Interviewer: What surface does this minibinder cover on its target, a CMP/dCMP-type deaminase domain-containing protein?

The target sequence is: MTDRISWDEYFMQTAQLASVRSPCERLKVGCVLVKNNRLISMGYNGFLGGCEHKSIVRDGHEQATIHAEINAITDAAKRGASIDDCVAYVTHYPCLNCYKALASSGIKKVYYKEDYRNDPVVEELGYGVELIHSHETEACPQNVS

The starting binder is: GPGTPAAEAFRQLFARLFITLMAVHYELGNDDERAKIAAIFAKVANPKTTLDQLLELFDEFFELVFAMGFRRAREQ

Structure prediction before any mutation:
């Protein structure tokens, strides 16, 4: 094996580190968007900056927080960076709406680390996106999340 | 809270992952970028640095990473 972690492993670990920033106690999610092994944007799930951290639940689902994938997409927009043909690394299986946003942004490949409420409609729709469960052996540190 | 064994263990794990990511970018940096990464590394490696301070250093580091990516893209 090489002396260094792979780029895929590196970017997944970067997404994992970003997730620690999440204020969400139930689940902390991180996402990074990458093009040509260059980090384009980063996001974690949470309340909009500068807004009251007040949960609003509707039909059993949190409505007041923004998903990591959406924050990664909008972070790229704020930076003026194109995300067409980026690869996404997300710590957890994307919900259907996030998957649609990623696919619609021109992303062709999505790596995820952990299963979480996997909606079978995601794979049924497909949208020509490679959705890959990351199984690569990780370098140190272990048990980060 | 801060100072408990569990909180300290989590802080150490976060710092170790952070150091790993810094090492990757140190190898990619020019002299100025390497100096900036080394300065951040010194603060991250300090055992008195709190988790809140590590999160601020994380922001500082990743803004440098975004700037490095922009420079490197121009050189390709």
């Amino acid at each position: 094996m090489t002396d260094r972690i792979s780029w895929d492993e590196y970017f997944m670990q970067t997404a994992q580190l970003a997730s620690v920033r999440s204020p969400c106690e139930r689940l902390k999610v991180g996402c990074v968007l990458v093009k040509n092994n260059r980090l384009i944007s980063m996001g974690y799930n949470g309340f909009l900056g500068g807004c009251e951290h007040k949960s609003i639940v509707r039909d059993g689902h949190e409505q007041a927080t923004i998903h990591a994938e959406i924050n990664a997409i909008t972070d790229a927009a704020k930076r003026g960076a194109s995300i067409d043909d980026c690869v996404a690394y997300v710590t957890h299986y994307p919900c259907l709406n996030c998957y649609k946003a990623l696919a619609s942004s021109g992303i062709k490949k999505v790596y995820y680390k952990e299963d979480y409420r996997n909606d079978p409609v995601v794979e049924e729709l497909g949208y020509g996106v490679e959705l890959i469960h990351s199984h690569e052996t990780e370098a140190c540190p272990q048990n980060v999340s | 809270g801060p100072g408990t064994p569990a909180a300290e263990a989590f802080r150490q794990l976060f710092a170790r992952l952070f150091i790993t990511l810094m090492a990757v970018h140190y190898e990619l940096g020019n002299d100025d970028e390497r100096a900036k990464i080394a300065a951040i590394f010194a603060k991250v490696a300090n055992p008195k640095t709190t988790l809140d301070q590590l999160l601020e250093l994380f922001d500082e580091f990743f803004e440098l990473v975004f700037a490095m990516g922009f420079r490197r893209a121009r050189e390709q």

Designer: It covers a largely hydrophobic patch formed by a target helix, running through Trp7, Tyr10, Thr14, Leu17 and Val20, and a strand around Leu39 to Met42. The binder lays its first and third helices across it, while its Asp59 and Glu63 form salt bridges with target Arg21 and Arg79. All structures and outcomes here are computed predictions, with no binding measurements behind them.

Interviewer: What does binder Phe62 to Met do in the third helix?

Designer: It ranks higher and gives the new working design. Methionine keeps the ring's contacts with target Thr14 and Met42, though in this model not Leu39. Binder Phe58 also loses target Arg21, and binder Phe66 loses target Met42. A flexible chain may fit more easily, but the contacts alone don't explain the gain.

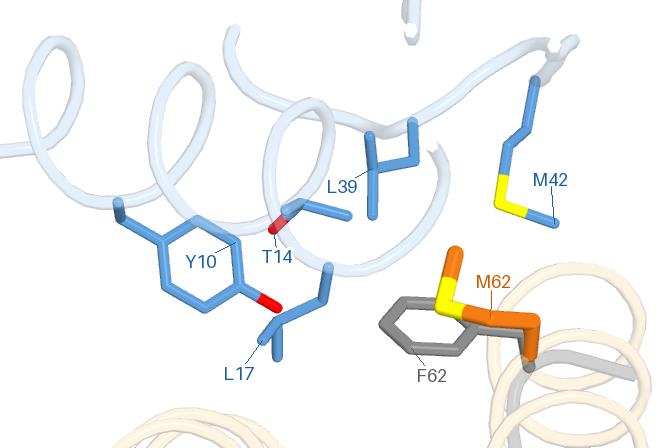
Binder Phe62 to Met, with the old side chain gray, the new one orange, and target residues including Thr14, Leu39 and Met42 blue. Throughout, dashed lines are the polar contacts of just the one model drawn; only those that persist from model to model count as bonds in the text.

Interviewer: And Phe14 to Tyr, in the binder's first helix?

Designer: The calculation strongly favors it, and it is carried forward. Both rings rest against target Leu17 and Val20. The added hydroxyl may suit a partly exposed position, although no new contact accounts for so large an effect.

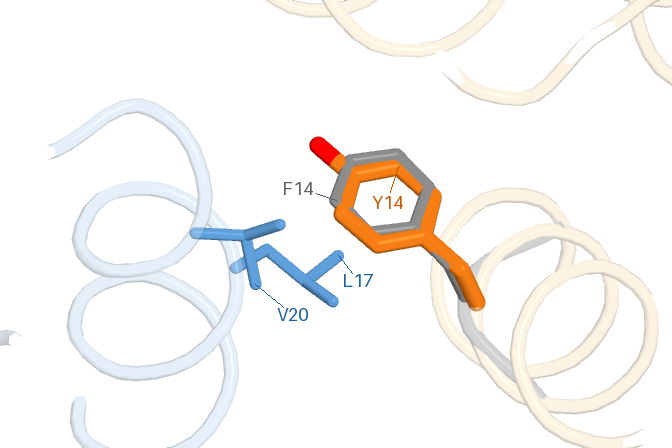
Binder Phe14 to Tyr beside target Leu17 and Val20.

Interviewer: What about binder Phe58 to Val?

Designer: That design ranks far lower, so phenylalanine stays. From the third helix, the ring reaches target Leu17, Ala18 and Met42, whereas valine reaches only Leu17. The binder shifts, rearranging contacts along its first helix, which suggests that the ring's bulk helps seat the whole interface.

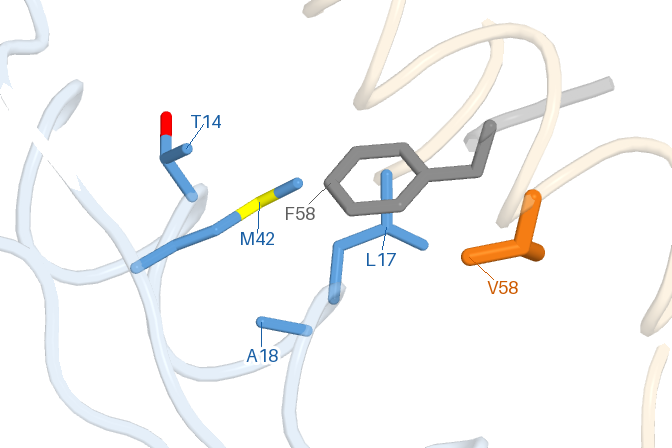
Binder Phe58 to Val among target Leu17, Ala18 and Met42.

Interviewer: How does binder Leu21 to Asn fare?

Designer: It is predicted to be tolerated, without displacing the working design. Leucine lies against target Tyr10, Thr14 and Leu17. Asparagine still touches Tyr10 and Leu17 and forms a hydrogen bond to Thr14, which may offset the cost of burying a polar group.

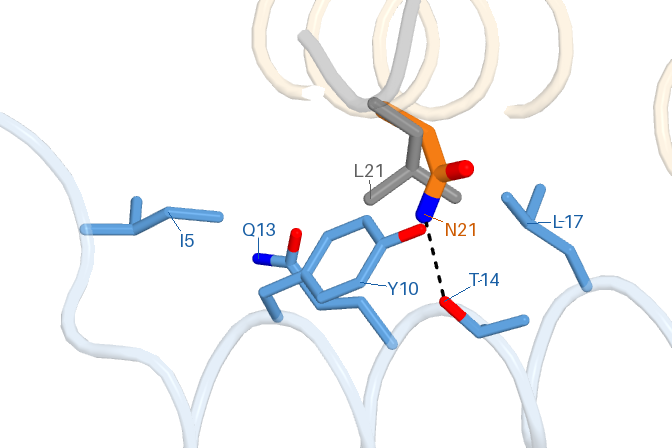
Binder Leu21 to Asn facing target Tyr10, Thr14 and Leu17.

Interviewer: Suppose the binder's own Leu17 goes to Met?

Designer: The ranking hardly moves, and leucine is retained. Methionine keeps the contact with target Leu17 and extends to target Gln13, but the extra reach brings no evident benefit.

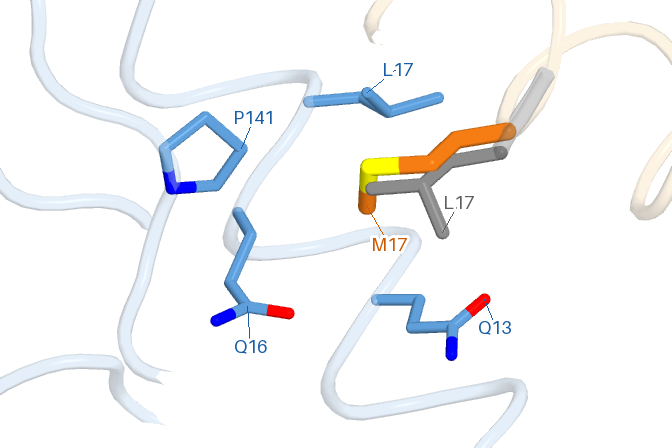
Binder Leu17 to Met near target Gln13 and Leu17.

Interviewer: What of Phe41 to Met, in the binder's second helix?

Designer: It ranks about the same and is not kept. Neither side chain has a stable contact with the target. Elsewhere, binder Phe10 picks up target Gln142 and binder Leu21 picks up target Gln13, to little effect.

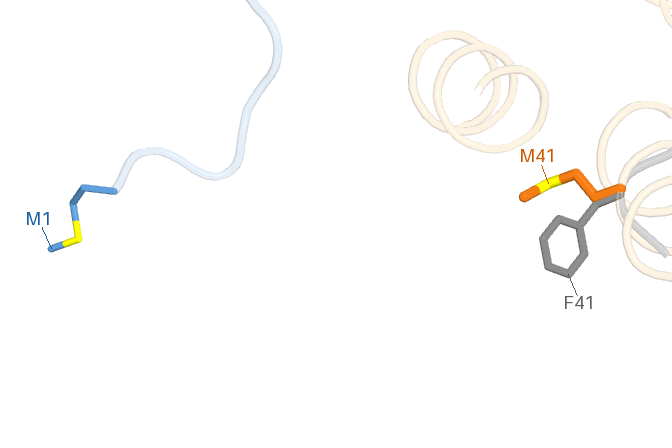
Binder Phe41 to Met, shown with target Met1.

Interviewer: And binder Phe66 to Ser?

Designer: That is predicted to be severely damaging, and the working design stands. Phenylalanine spans target Leu39, Ile40 and Ser41 on the strand, along with Arg79. With serine, the binder cannot be placed reliably. Presumably a small polar group cannot replace that broad cover.

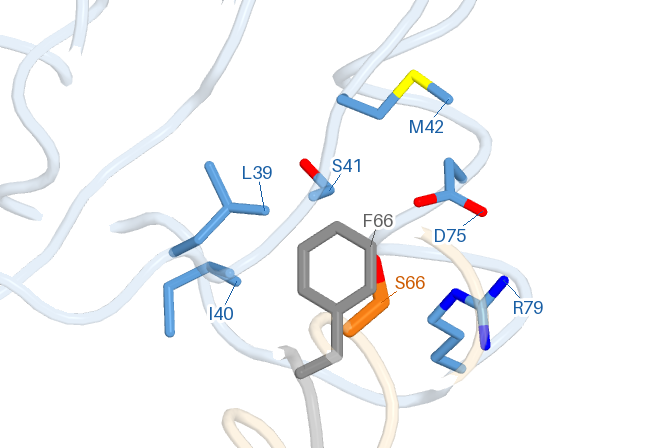
Binder Phe66 to Ser over target Leu39, Ile40, Ser41 and Arg79.

Interviewer: Further along that helix, what does Phe70 to Glu do?

Designer: It is favored by the calculation and joins the working design. Either residue only grazes target Arg38, while binder Leu21 gains a contact with target Gln13. Replacing an exposed ring with a negative charge near arginine plausibly helps, but no salt bridge is modelled.

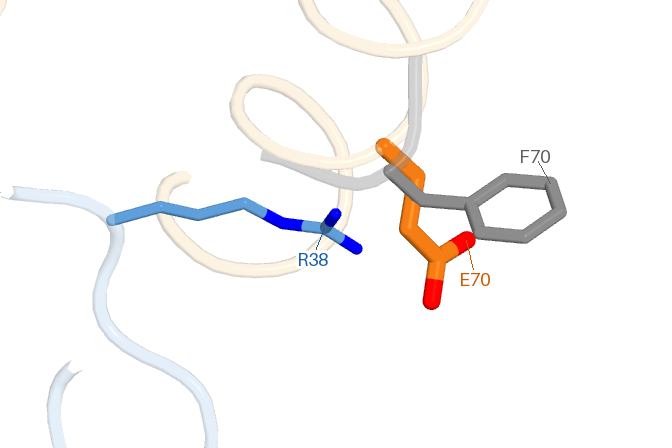
Binder Phe70 to Glu near target Arg38.

Interviewer: What happens on reverting binder Tyr14 to Phe?

Designer: The design ranks lower, so tyrosine remains. The contacts with target Leu17 and Val20 persist either way. This again points to a contribution from the hydroxyl, without revealing its mechanism.

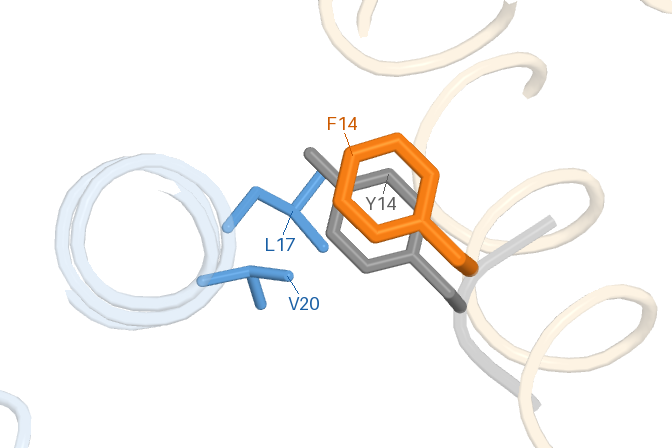
Binder Tyr14 to Phe alongside target Leu17 and Val20.

Interviewer: How about Arg16 to Tyr in the binder's first helix?

Designer: The calculation is indifferent, and arginine stays. Neither residue engages the target consistently. Nearby, binder Leu13 meets target Pro141 and binder Leu17 gains a backbone hydrogen bond with target Gln13, while binder Thr20 loses target Ile5. These changes may be minor or may cancel.

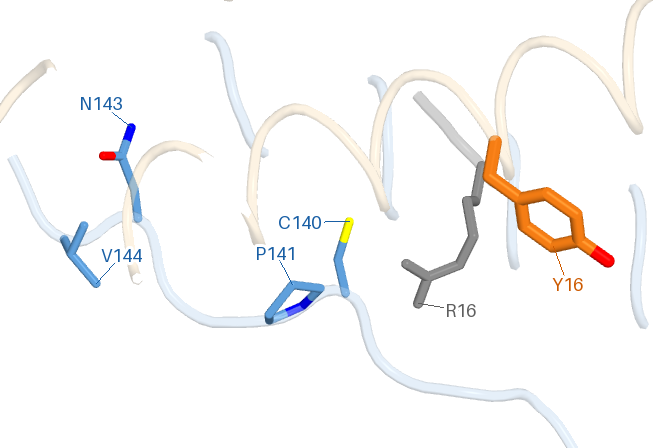
Binder Arg16 to Tyr, shown with target Cys140, Pro141 and Val144.

Interviewer: And binder His25 to Gln?

Designer: This substitution is predicted to be advantageous and is adopted. Like histidine, glutamine touches target Tyr10 and forms a hydrogen bond to it. Elsewhere, binder Phe58 loses target Met42. The flexible amide might offer better bonding geometry, though the contacts don't establish that.

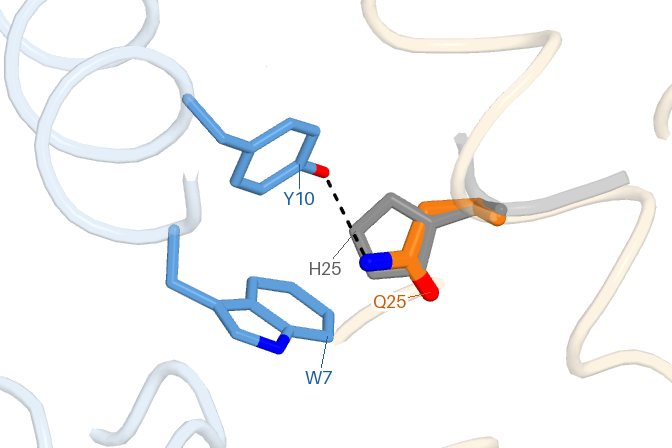
Binder His25 to Gln next to target Trp7 and Tyr10.

Interviewer: One residue earlier, what does Val24 to Leu do?

Designer: It ranks about level, leaving valine in place. Both side chains nestle against target Trp7 and Tyr10. Across the interface, binder Phe66 gains target Met42, while binder Met62 loses a contact it has regained with target Leu39.

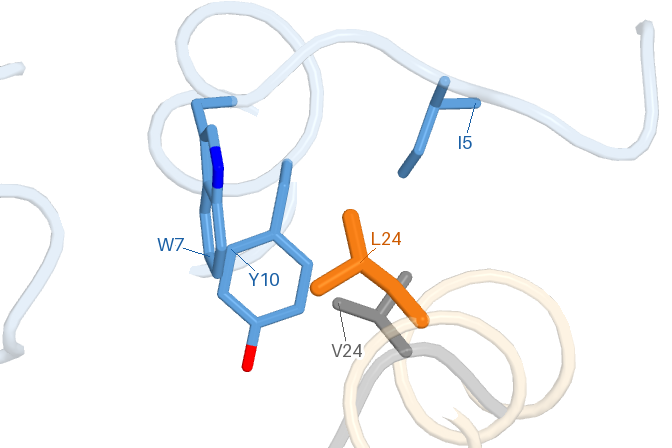
Binder Val24 to Leu beside target Ile5, Trp7 and Tyr10.

Interviewer: And Val24 to Ile?

Designer: That is also predicted to be tolerated, and is not adopted. Isoleucine adds target Ile5 to valine's contacts with Trp7 and Tyr10. A small hydrophobic side chain seems sufficient against these rings, with room for a little more.

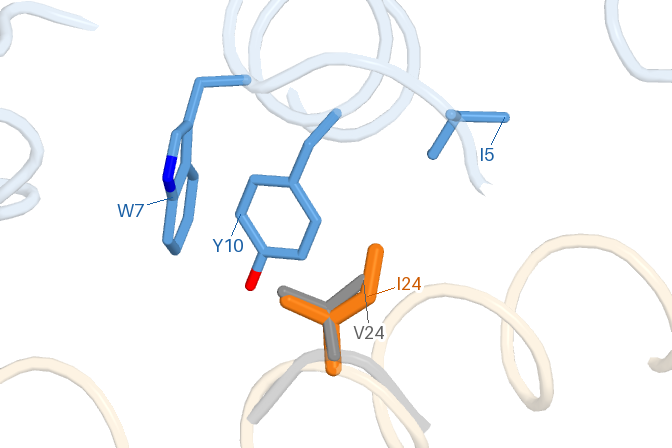
Binder Val24 to Ile facing target Ile5, Trp7 and Tyr10.

Interviewer: What about Ala73 to Ile, in the binder's third helix?

Designer: The ranking is essentially unchanged, so alanine stays. Both residues lean on target Arg38, and the larger one finds no additional partner.

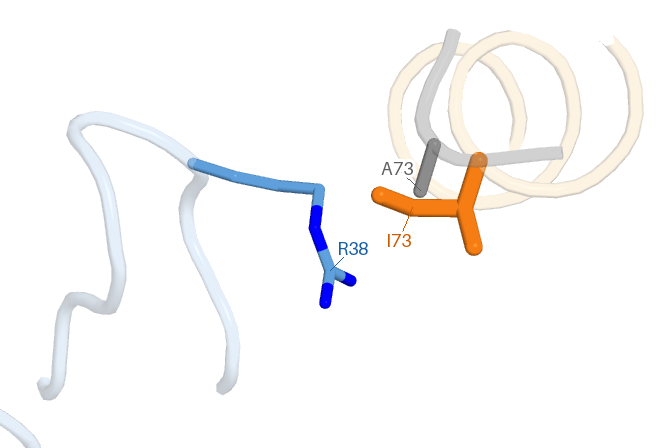
Binder Ala73 to Ile next to target Arg38.

Interviewer: How does binder Tyr14 to Leu come out?

Designer: It is disfavored by the calculation, and tyrosine is kept. Leucine still meets target Leu17 and Val20, and contacts even appear elsewhere, including binder Phe18 with target Leu17. Since phenylalanine also falls short, hydrophobic contact alone seems not to capture what tyrosine offers.

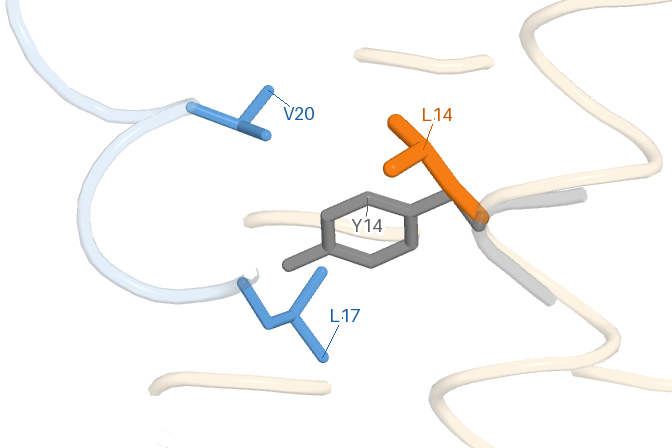
Binder Tyr14 to Leu near target Leu17 and Val20.

Interviewer: What does binder Leu21 to Pro do?

Designer: It ranks far lower and is set aside. Leucine touches target Tyr10, Gln13, Thr14 and Leu17, but proline retains only Tyr10, and binder Ala73 loses target Arg38. Proline lacks the backbone hydrogen a helix needs. Given that asparagine is tolerated here, helix distortion together with lost contact is a likely cause.

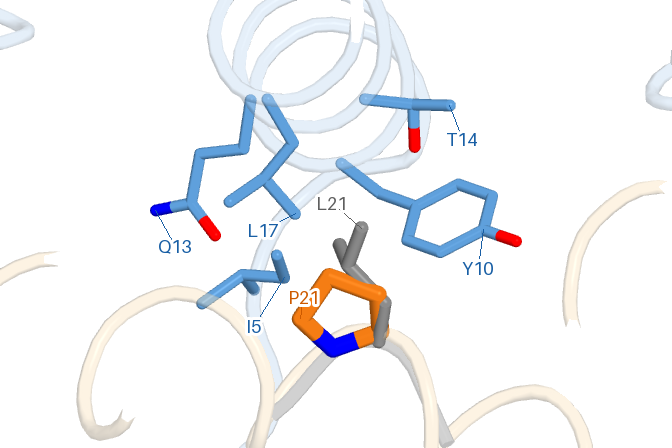
Binder Leu21 to Pro among target Tyr10, Gln13, Thr14 and Leu17.

Interviewer: And Phe10 to Tyr, in the binder's first helix?

Designer: It ranks much the same, so the working design holds. Tyrosine keeps the contact with target Val20, adds Cys140, Pro141 and Val144 in the target's tail, and forms a hydrogen bond to the Pro141 backbone. That tail may be too mobile to offer much.

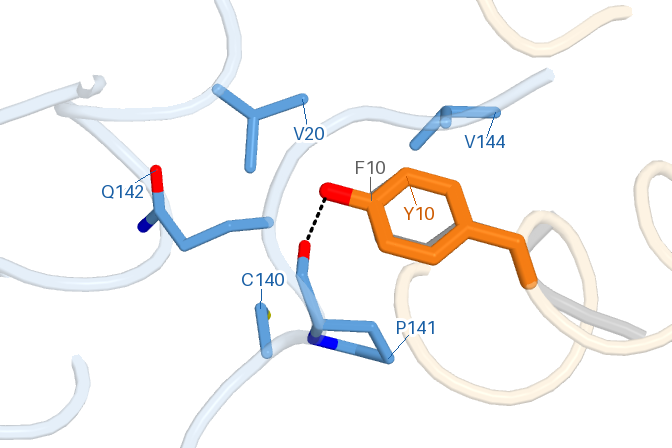
Binder Phe10 to Tyr with target Val20, Cys140, Pro141 and Val144.

Interviewer: What about binder Phe10 to Met?

Designer: It is predicted to be neutral and is not carried forward. Methionine gives up the ring's contact with target Val20 and finds no lasting replacement, suggesting that this position contributes little.

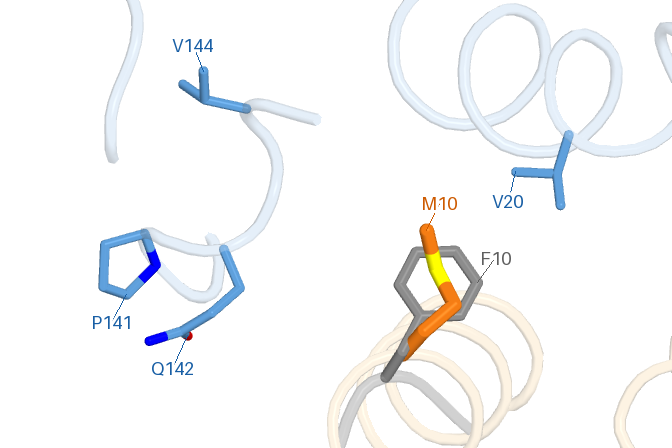
Binder Phe10 to Met, shown with target Val20 and Pro141.

Interviewer: Which design ranks highest overall?

Designer: The one combining Phe14 to Tyr, His25 to Gln, Phe62 to Met and Phe70 to Glu. It ranks far above the start, and its interface is predicted with confidence.

Its sequence is: GPGTPAAEAFRQLYARLFITLMAVQYELGNDDERAKIAAIFAKVANPKTTLDQLLELFDEFMELVFAMGERRAREQ

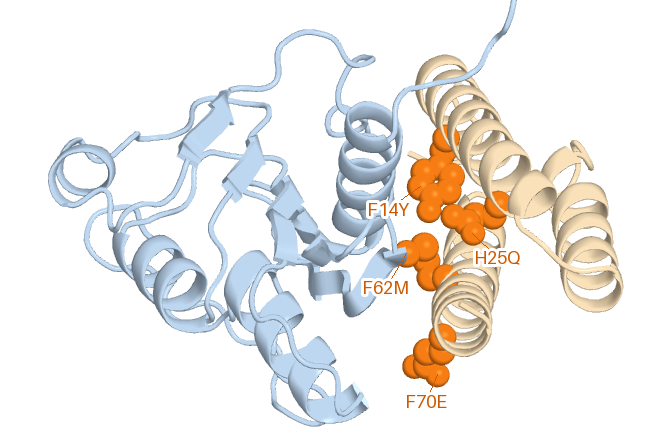
The whole final complex, with the target pale blue, the binder pale orange, and side chains that differ from the start as orange spheres.

Interviewer: So what does this target want from a binder?

Designer: On the binder's third helix, the predictions favor large hydrophobic side chains at Phe58, against target Leu17 and Ala18, and at Phe66, across the target strand. They prefer methionine at binder position 62 and glutamate at the peripheral position 70 to phenylalanine. The salt bridges from binder Asp59 and Glu63 persist, but no substitution tests them.

On the first helix, they favor tyrosine at 14, over target Leu17 and Val20, and glutamine at 25, bonded to target Tyr10. Binder position 21 accepts leucine or asparagine, and 24 accepts valine, leucine or isoleucine. The substitutions at binder positions 10, 16, 17, 41 and 73 make little difference, even when they add contacts. For predicted binding, the things to avoid are small side chains at 58 or 66, phenylalanine or leucine at 14, and proline at 21.